Ranked variants of a nanobody against a putative bacterial transcriptional regulator

The target was a putative transcriptional regulator from bacteria.

Target sequence: MKVTTKKWDASEYLDSPEMIHEYLQAAFAEGDSELLLAAIGNVAKARGMSEIARKTNLSRQNLYKALGPNGAPKFDTVKKVIEALGCKLAVM

Starting nanobody, numbered sequentially along the chain: QVQLVESGGALVQPGGSLRLSCAASGFSLRIYVMRWYRQAPGKEREWVAGITGGSRNTKYEDSVKGRFTISRDDARNTVYLQMNSLKPEDTAVYYCAKQLVGDDDDSLLYWGQGTQVTVSS

Predicted structure:
């Protein structure tokens, strides 16, 4: 059953670099690509989509589409967004 | 295994107080939005309160503002709902829920089993 809830803007819960880092770590650990893409999208919204678009050299429209619910971005796009967020991908 | 276990529900008189606990296991609470919901007999489950990770920003349903306080203790992996000035209308099963992605109404909500609160004279 679907319940009514109070929505949160991403900036209300992704409000520090430490929080953003832990949030992305948790999203990667879940192992669900759609969840991960949504989480990256939420972080980009919290930081400012215009700033991320500028740093990645993508239009705002393309960035919203790539990180949106039906997005299928190339890995290079995902890597650029993560780096624009001040993070790096690593294999442990 | 991921689990949320609510406790602290009891029978109390109007004007009384209760503190509900939601103990999480199998994951760290730290980054999740945590929420309390309640469901009265014959009614739909309704949102009561929520708290973000990190800075602990809180939101409350209007009818509980000033009476209920949500809090979290990330070291104990537990969320609390302090309920003061209880009214018969607060009678319900109270549920804890977690959410990683917090901008959809019900996406990625995970529910506990609930604890019964009854307020009657």
């Amino acid at each position: 059953m679907k319940v009514t809830t109070k929505k949160w803007d991403a900036s209300e819960y992704l409000d520090s670099p430490e929080m953003i880092h832990e949030y992305l770590q948790a999203a990667f650990a879940e192992g669900d690509s759609e969840l991960l893409l949504a989480a990256i999208g939420n972080v980009a919204k919290a930081r400012g989509m215009s700033e991320i678009a500028r740093k990645t050299n993508l239009s705002r429209q393309n960035l919203y589409k790539a990180l949106g619910p039906n997005g299928a971005p190339k890995f290079d796009t995902v890597k650029k967004v993560i780096e624009a967020l001040g993070c790096k991908l690593a294999v442990m | 295994q991921v689990q949320l276990v609510e406790s602290g529900g009891a029978l109390v008189q109007p004007g009384g107080s209760l503190r509900l606990s939601c103990a999480a296991s199998g994951f760290s609470l730290r980054i999740y939005v945590m929420r309390w919901y309640r469901q009265a007999p014959g009614k739909e489950r309704e949102w009561v309160a929520g708290i973000t990770g990190g800075s602990r920003n809180t939101k409350y349903e209007d009818s509980v503002k000033g009476r209920f306080t949500i809090s979290r203790d990330d070291a104990r992996n537990t969320v609390y709902l302090q309920m003061n000035s209880l009214k018969p209308e607060d009678t319900a099963v109270y549920y804890c829920a977690k959410q990683l992605v917090g901008d959809d109404d019900d996406s990625l909500l995970y529910w506990g089993q609930g604890t019964q609160v009854t307020v009657s004279s």

All structures and binding effects were predictions from computer-generated complexes, and none was measured.

In step 1, with asparagine in place of Arg30 and serine in place of Arg35, both in the binder's CDR1, predicted association seemed to hold. Arg30 had formed a salt bridge with target Glu22, and Arg35 had hydrogen-bonded to target Thr5 and the Lys6 backbone. The shorter replacements hardly reached the target. The binder shifted, however, and its Tyr37 took up a bond to that same backbone, perhaps compensating. The starting design remained the reference, the best design so far.

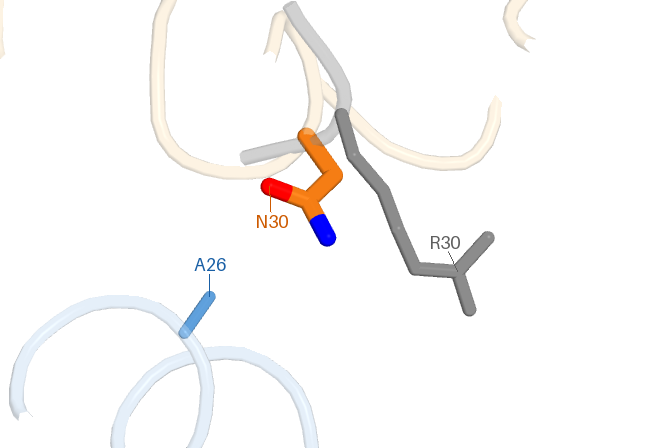
Asparagine (orange) in place of Arg30 (gray) near target Ala26 (blue), with the old binder superposed on the new pose. Throughout, dashed lines are the polar contacts of just the one model drawn; the text counts only contacts that most of the models share.

In step 2, the variant with phenylalanine in place of Gly102 in CDR3 was predicted to be on par with the reference. Glycine's backbone hydrogen bonds to target Trp8 and Tyr13 gave way to ring packing against those residues and Ala10, apparently an even exchange. The mutation was not kept.

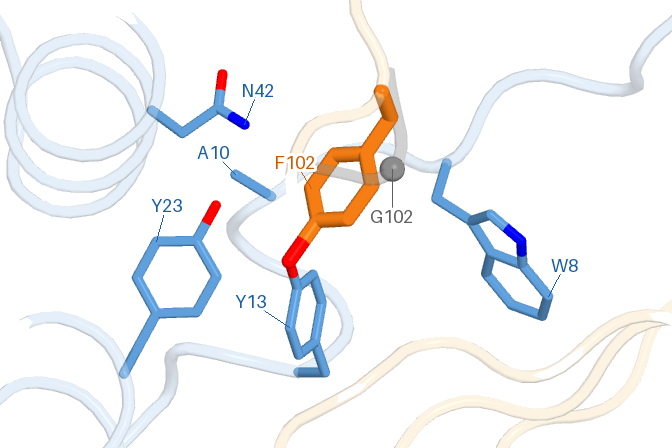
Phenylalanine in place of Gly102, with target Trp8, Ala10, Tyr13, Tyr23 and Asn42.

Step 3 put lysine in place of Ile31 in CDR1 and histidine in place of Ser55 in CDR2, and computed affinity fell sharply. Ile31 had rested against target Met19, Glu22 and Ala26, while Ser55 had hydrogen-bonded to target Asp15. The variant could not be placed reliably. A charge may have been unwelcome where isoleucine had packed on the helix, but the two mutations were not separated.

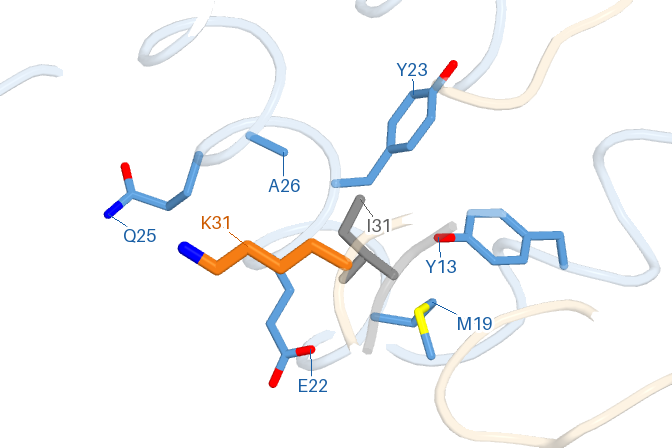
Lysine in place of Ile31, with target residues including Met19, Glu22, Tyr23 and Ala26.

When step 4 introduced serine in place of Gly54 in CDR2, binding was expected to stay about the same. Glycine had only grazed target Met19, and serine did little more at Met19 and Tyr13. Binder Val101 gained contacts with target Tyr13 and Tyr23 while CDR1 lost some packing. The reference was unchanged.

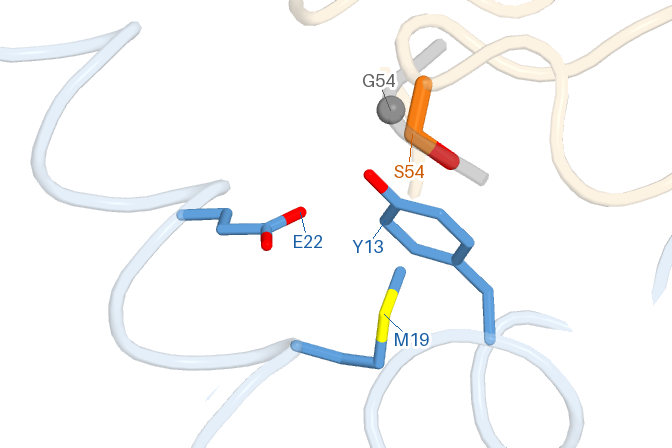
Serine in place of Gly54 near target Tyr13, Met19 and Glu22, with the old binder superposed on the new pose.

In step 5, with leucine in place of Thr58 in CDR2 and tryptophan in place of Leu100 in CDR3, modelled association seemed to deteriorate. Thr58 had been peripheral, whereas Leu100 had nestled among target Tyr23, Ala26, Ala27 and Leu35. Tryptophan may have been too large for this hydrophobic patch, although the double mutant gave no dependable pose to confirm it.

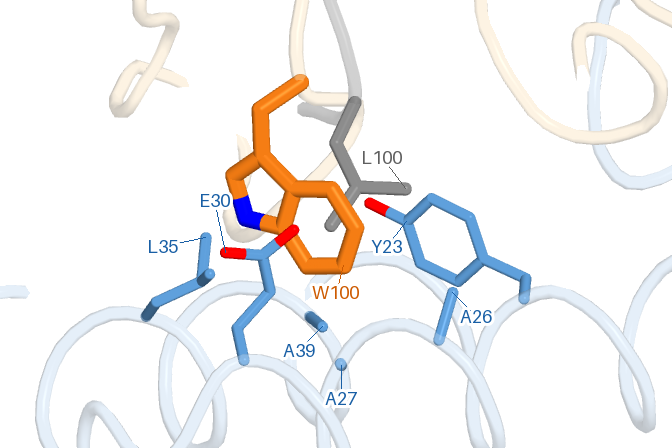
Tryptophan in place of Leu100 near target Tyr23, Ala26, Ala27 and Leu35, with the variant superposed on the earlier pose.

In step 6, a binder carrying leucine in place of Asp103 in CDR3 was predicted to roughly match the reference. Aspartate had brushed target Lys7 and Trp8, and leucine merely skimmed target Asn42, so the hydrophobic side chain found little to pack against. Asp103 was retained.

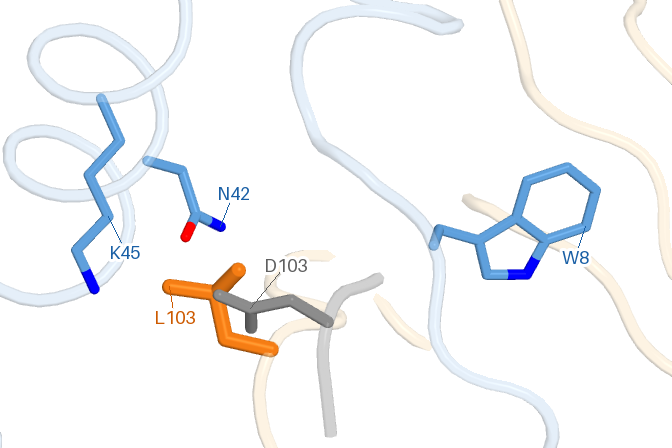
Leucine in place of Asp103, with target Trp8, Asn42 and Lys45.

Step 7 put threonine in place of Asp104 in CDR3, and predicted affinity went up. Aspartate had made marginal contact with target Thr5, and threonine had no consistent partner. Neighbouring Asp103 gained a hydrogen bond to target Asn42, while binder Val33 and Ser55 lost contacts. Removing a charge from this acidic loop may have helped it settle, but the contacts gave no clear explanation. This variant became the reference.

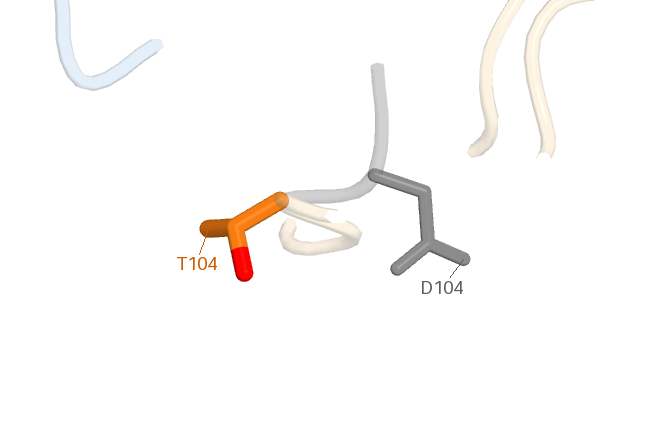
Threonine in place of Asp104, with no target residue near enough to be shown.

When step 8 introduced leucine in place of Gly53 in CDR2, binding was predicted to weaken greatly. Glycine had lain just within reach of target Tyr13, and no trustworthy arrangement emerged for the variant. The loop may have needed glycine's small size or backbone freedom.

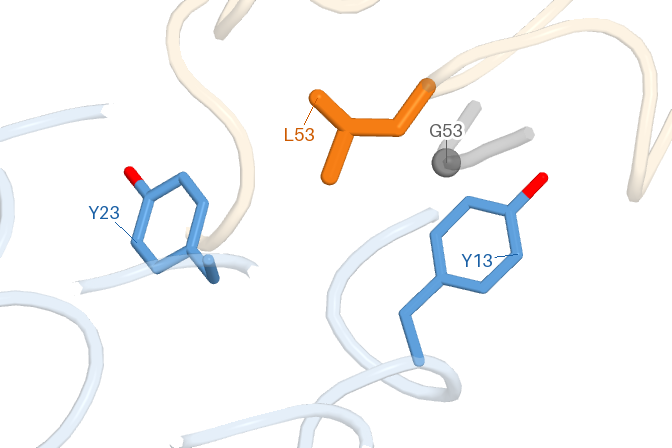
Leucine in place of Gly53, with target Tyr13 and Tyr23.

In step 9, with serine in place of both Thr52 and Asn57 in CDR2, computed association seemed to improve greatly. Ser52 kept threonine's packing against target Trp8 and Tyr13, though not Ala10. Asn57 had leaned on target Tyr13, whereas Ser57 hydrogen-bonded to target Trp8 and Glu12. Binder Val33 and Arg56 now met Tyr13, although the bond from Asp103 to target Asn42 disappeared. Smaller side chains may have seated the loop better against the aromatic rings, but neither was tested alone. Both were carried into the new reference alongside Thr104.

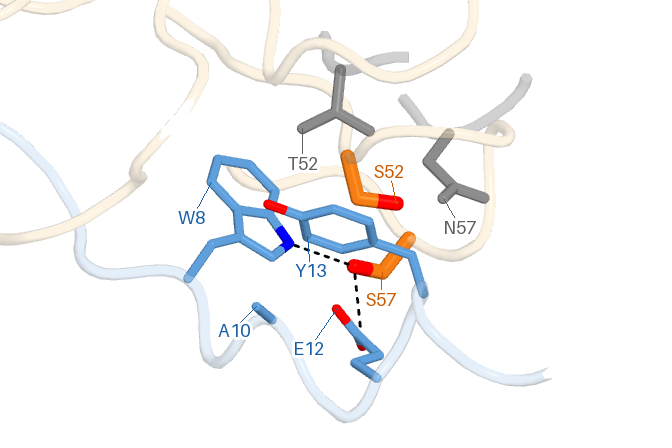
Serines in place of Thr52 and Asn57, with target Trp8, Ala10, Glu12 and Tyr13.

In step 10, the variant with glutamine in place of Asp103 was predicted to bind far more loosely than the reference. Aspartate had only a glancing contact with target Lys7, and the variant's placement was uncertain. The contacts did not explain the loss, and leucine had been tolerated here in the starting design.

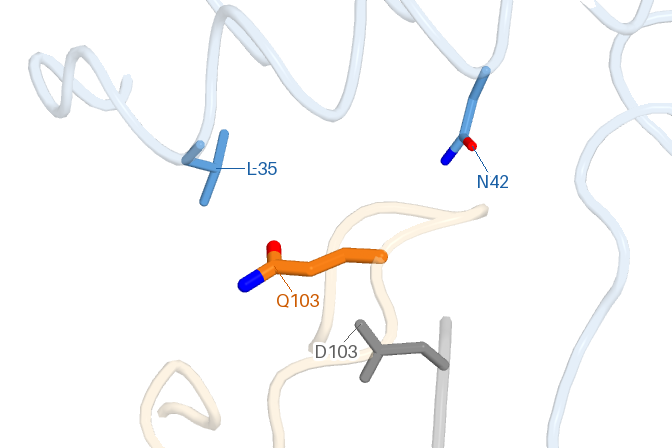
Glutamine in place of Asp103 near target Leu35 and Asn42, with the variant superposed on the earlier pose.

Step 11 put phenylalanine in place of Ile31, and modelled affinity dropped steeply. Isoleucine had fitted against target Met19, Glu22 and Tyr23, but the ring kept only Glu22, and binder Arg30 lost its packing on that residue. Consistent with step 3, this helical surface appeared to prefer a compact aliphatic side chain; hydrophobicity alone was not enough.

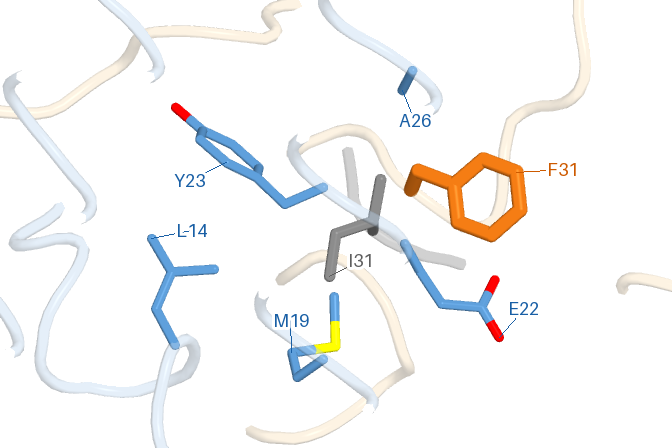
Phenylalanine in place of Ile31, with target Leu14, Met19, Glu22, Tyr23 and Ala26.

When step 12 introduced arginine in place of Ser52 and aspartate in place of Gly53, binding was expected to weaken severely. Arginine preserved the packing on target Trp8 and Tyr13 and added a hydrogen bond to the Glu12 backbone, while aspartate scarcely met target Met19. However, binder Val33 and Arg56 left Tyr13, and Ser57 lost its bond to Glu12. Either larger residue could have disturbed the loop's fit.

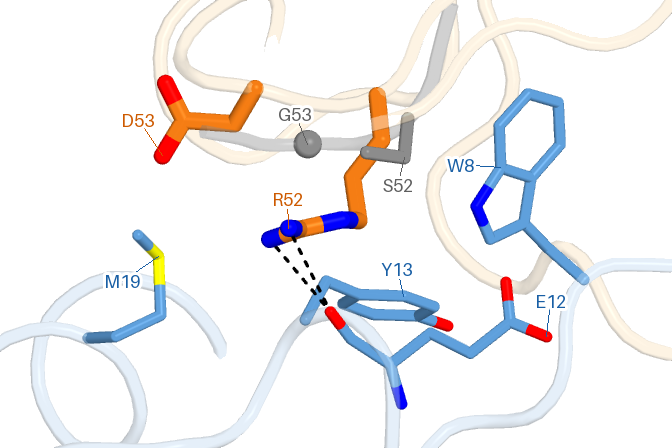
Arginine in place of Ser52 and aspartate in place of Gly53, with target Trp8, Glu12, Tyr13 and Met19.

In step 13, with phenylalanine in place of Leu100 and asparagine in place of Gly102, predicted association seemed to deteriorate. Phenylalanine extended leucine's packing to target Leu35 and Ala39, but the backbone hydrogen bond to target Tyr23 was lost, as was binder Val101's contact with Ala39. Asparagine still bonded to the target Trp8 backbone. The ring may have crowded its neighbour, although the effect could not be assigned to either mutation.

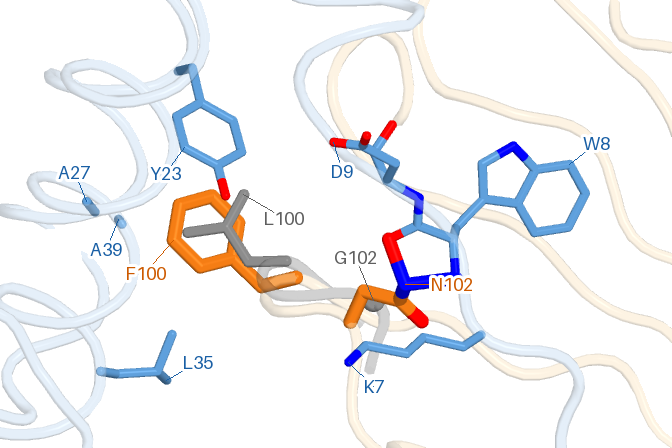
Phenylalanine in place of Leu100 and asparagine in place of Gly102, with target residues including Trp8, Tyr23, Leu35 and Ala39.

In step 14, leucine in place of Gly53, now in the reference containing Ser52 and Ser57, gave a binder computed to be much looser. Leucine packed against target Tyr13, which glycine had only brushed, but binder Val33 lost that ring and framework Arg45 lost target Met1 and Val3. Together with step 8, this suggested that bulk here was disruptive in either version of the loop.

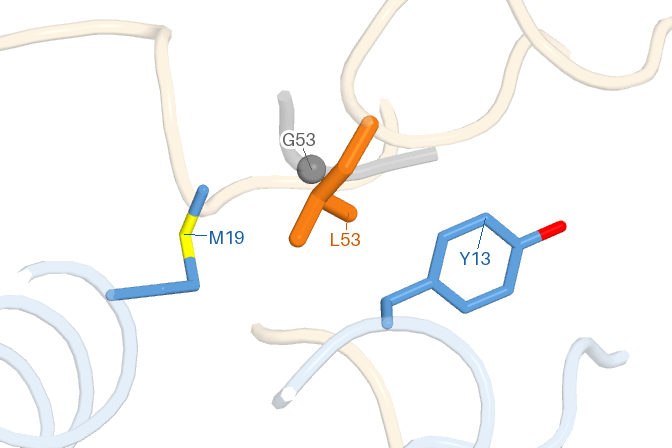
Leucine in place of Gly53, with target Tyr13 and Met19.

Step 15 put lysine in place of Ser57, and predicted affinity went down. Serine's hydrogen bonds to target Trp8 and Glu12 were replaced by a salt bridge to Glu12, which binder Lys59 also engaged. Charge pairing by a long, flexible side chain apparently did not make up for a short, well-placed hydroxyl.

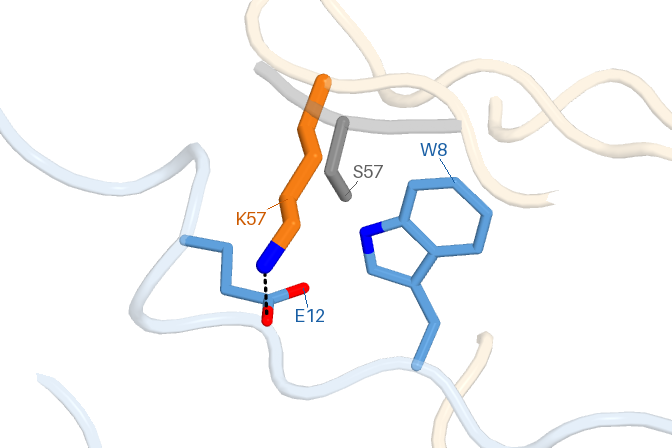
Lysine in place of Ser57, with target Trp8 and Glu12.

When step 16 introduced threonine in place of Ser52 and leucine in place of CDR3's Val101, binding was predicted to weaken greatly. Threonine kept serine's packing partners, but binder Arg56 lost target Tyr13 and its salt bridge to Asp15, and Ser57 no longer bonded to target Glu12. Valine had sat against target Ala38 and Ala39, whereas leucine moved to Tyr23, Ala26, Ala27 and Leu35, largely the site binder Leu100 had occupied. This suggested a rearranged CDR3, although either mutation could have caused the loss.

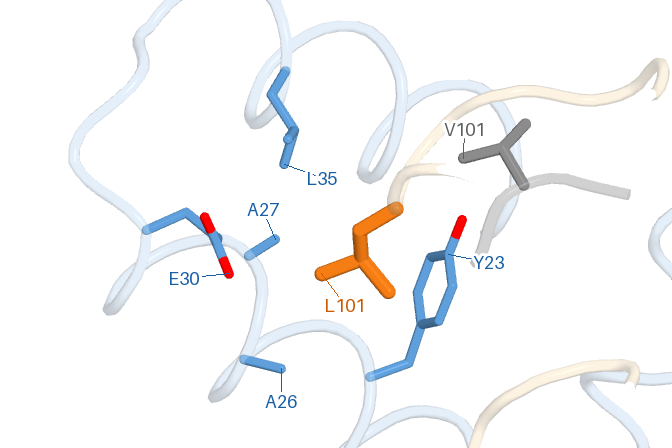
Leucine in place of Val101 near target Tyr23, Ala26, Ala27 and Leu35, with the old binder superposed on the new pose.

The best design overall was that of step 9, carrying Ser52, Ser57 and Thr104. Its interface was modelled with confidence, and its predicted binding was far better than that of the starting design.

Final sequence: QVQLVESGGALVQPGGSLRLSCAASGFSLRIYVMRWYRQAPGKEREWVAGISGGSRSTKYEDSVKGRFTISRDDARNTVYLQMNSLKPEDTAVYYCAKQLVGDTDDSLLYWGQGTQVTVSS

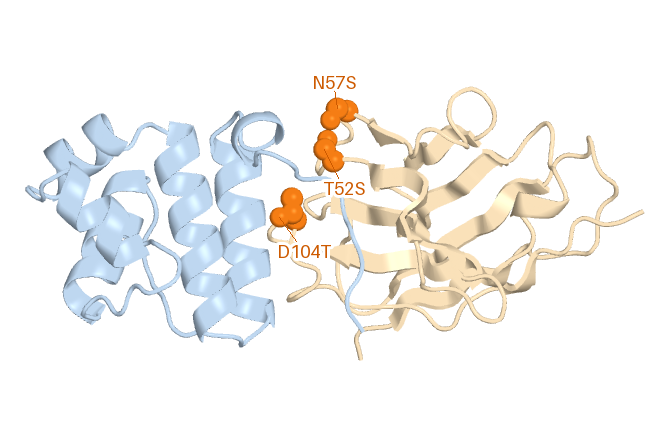
The final complex, with the target pale blue, the binder pale orange and the side chains that differ from the start as orange spheres.

Overall, the predictions favored a compact CDR2 against target Trp8, Glu12 and Tyr13, with serines at binder positions 52 and 57 and glycine at 53. On the target's helices they favored moderately sized aliphatic residues, namely binder Ile31, Leu100 and Val101. Binder Arg30, Arg56 and Lys98 supplied salt bridges to target Glu22, Asp15 and Glu30, respectively, while Arg35 and framework Tyr37, Arg45, Trp47 and Trp111 lined the target's N-terminal segment, although Arg30 and Arg35 had been replaceable together. Threonine was preferred to aspartate at 104 despite lacking a stable contact. The predictions disfavored phenylalanine at 31, leucine at 53, lysine at 57 and glutamine at 103 and, on the weaker evidence of paired mutations, larger side chains at 52, 100 and 101.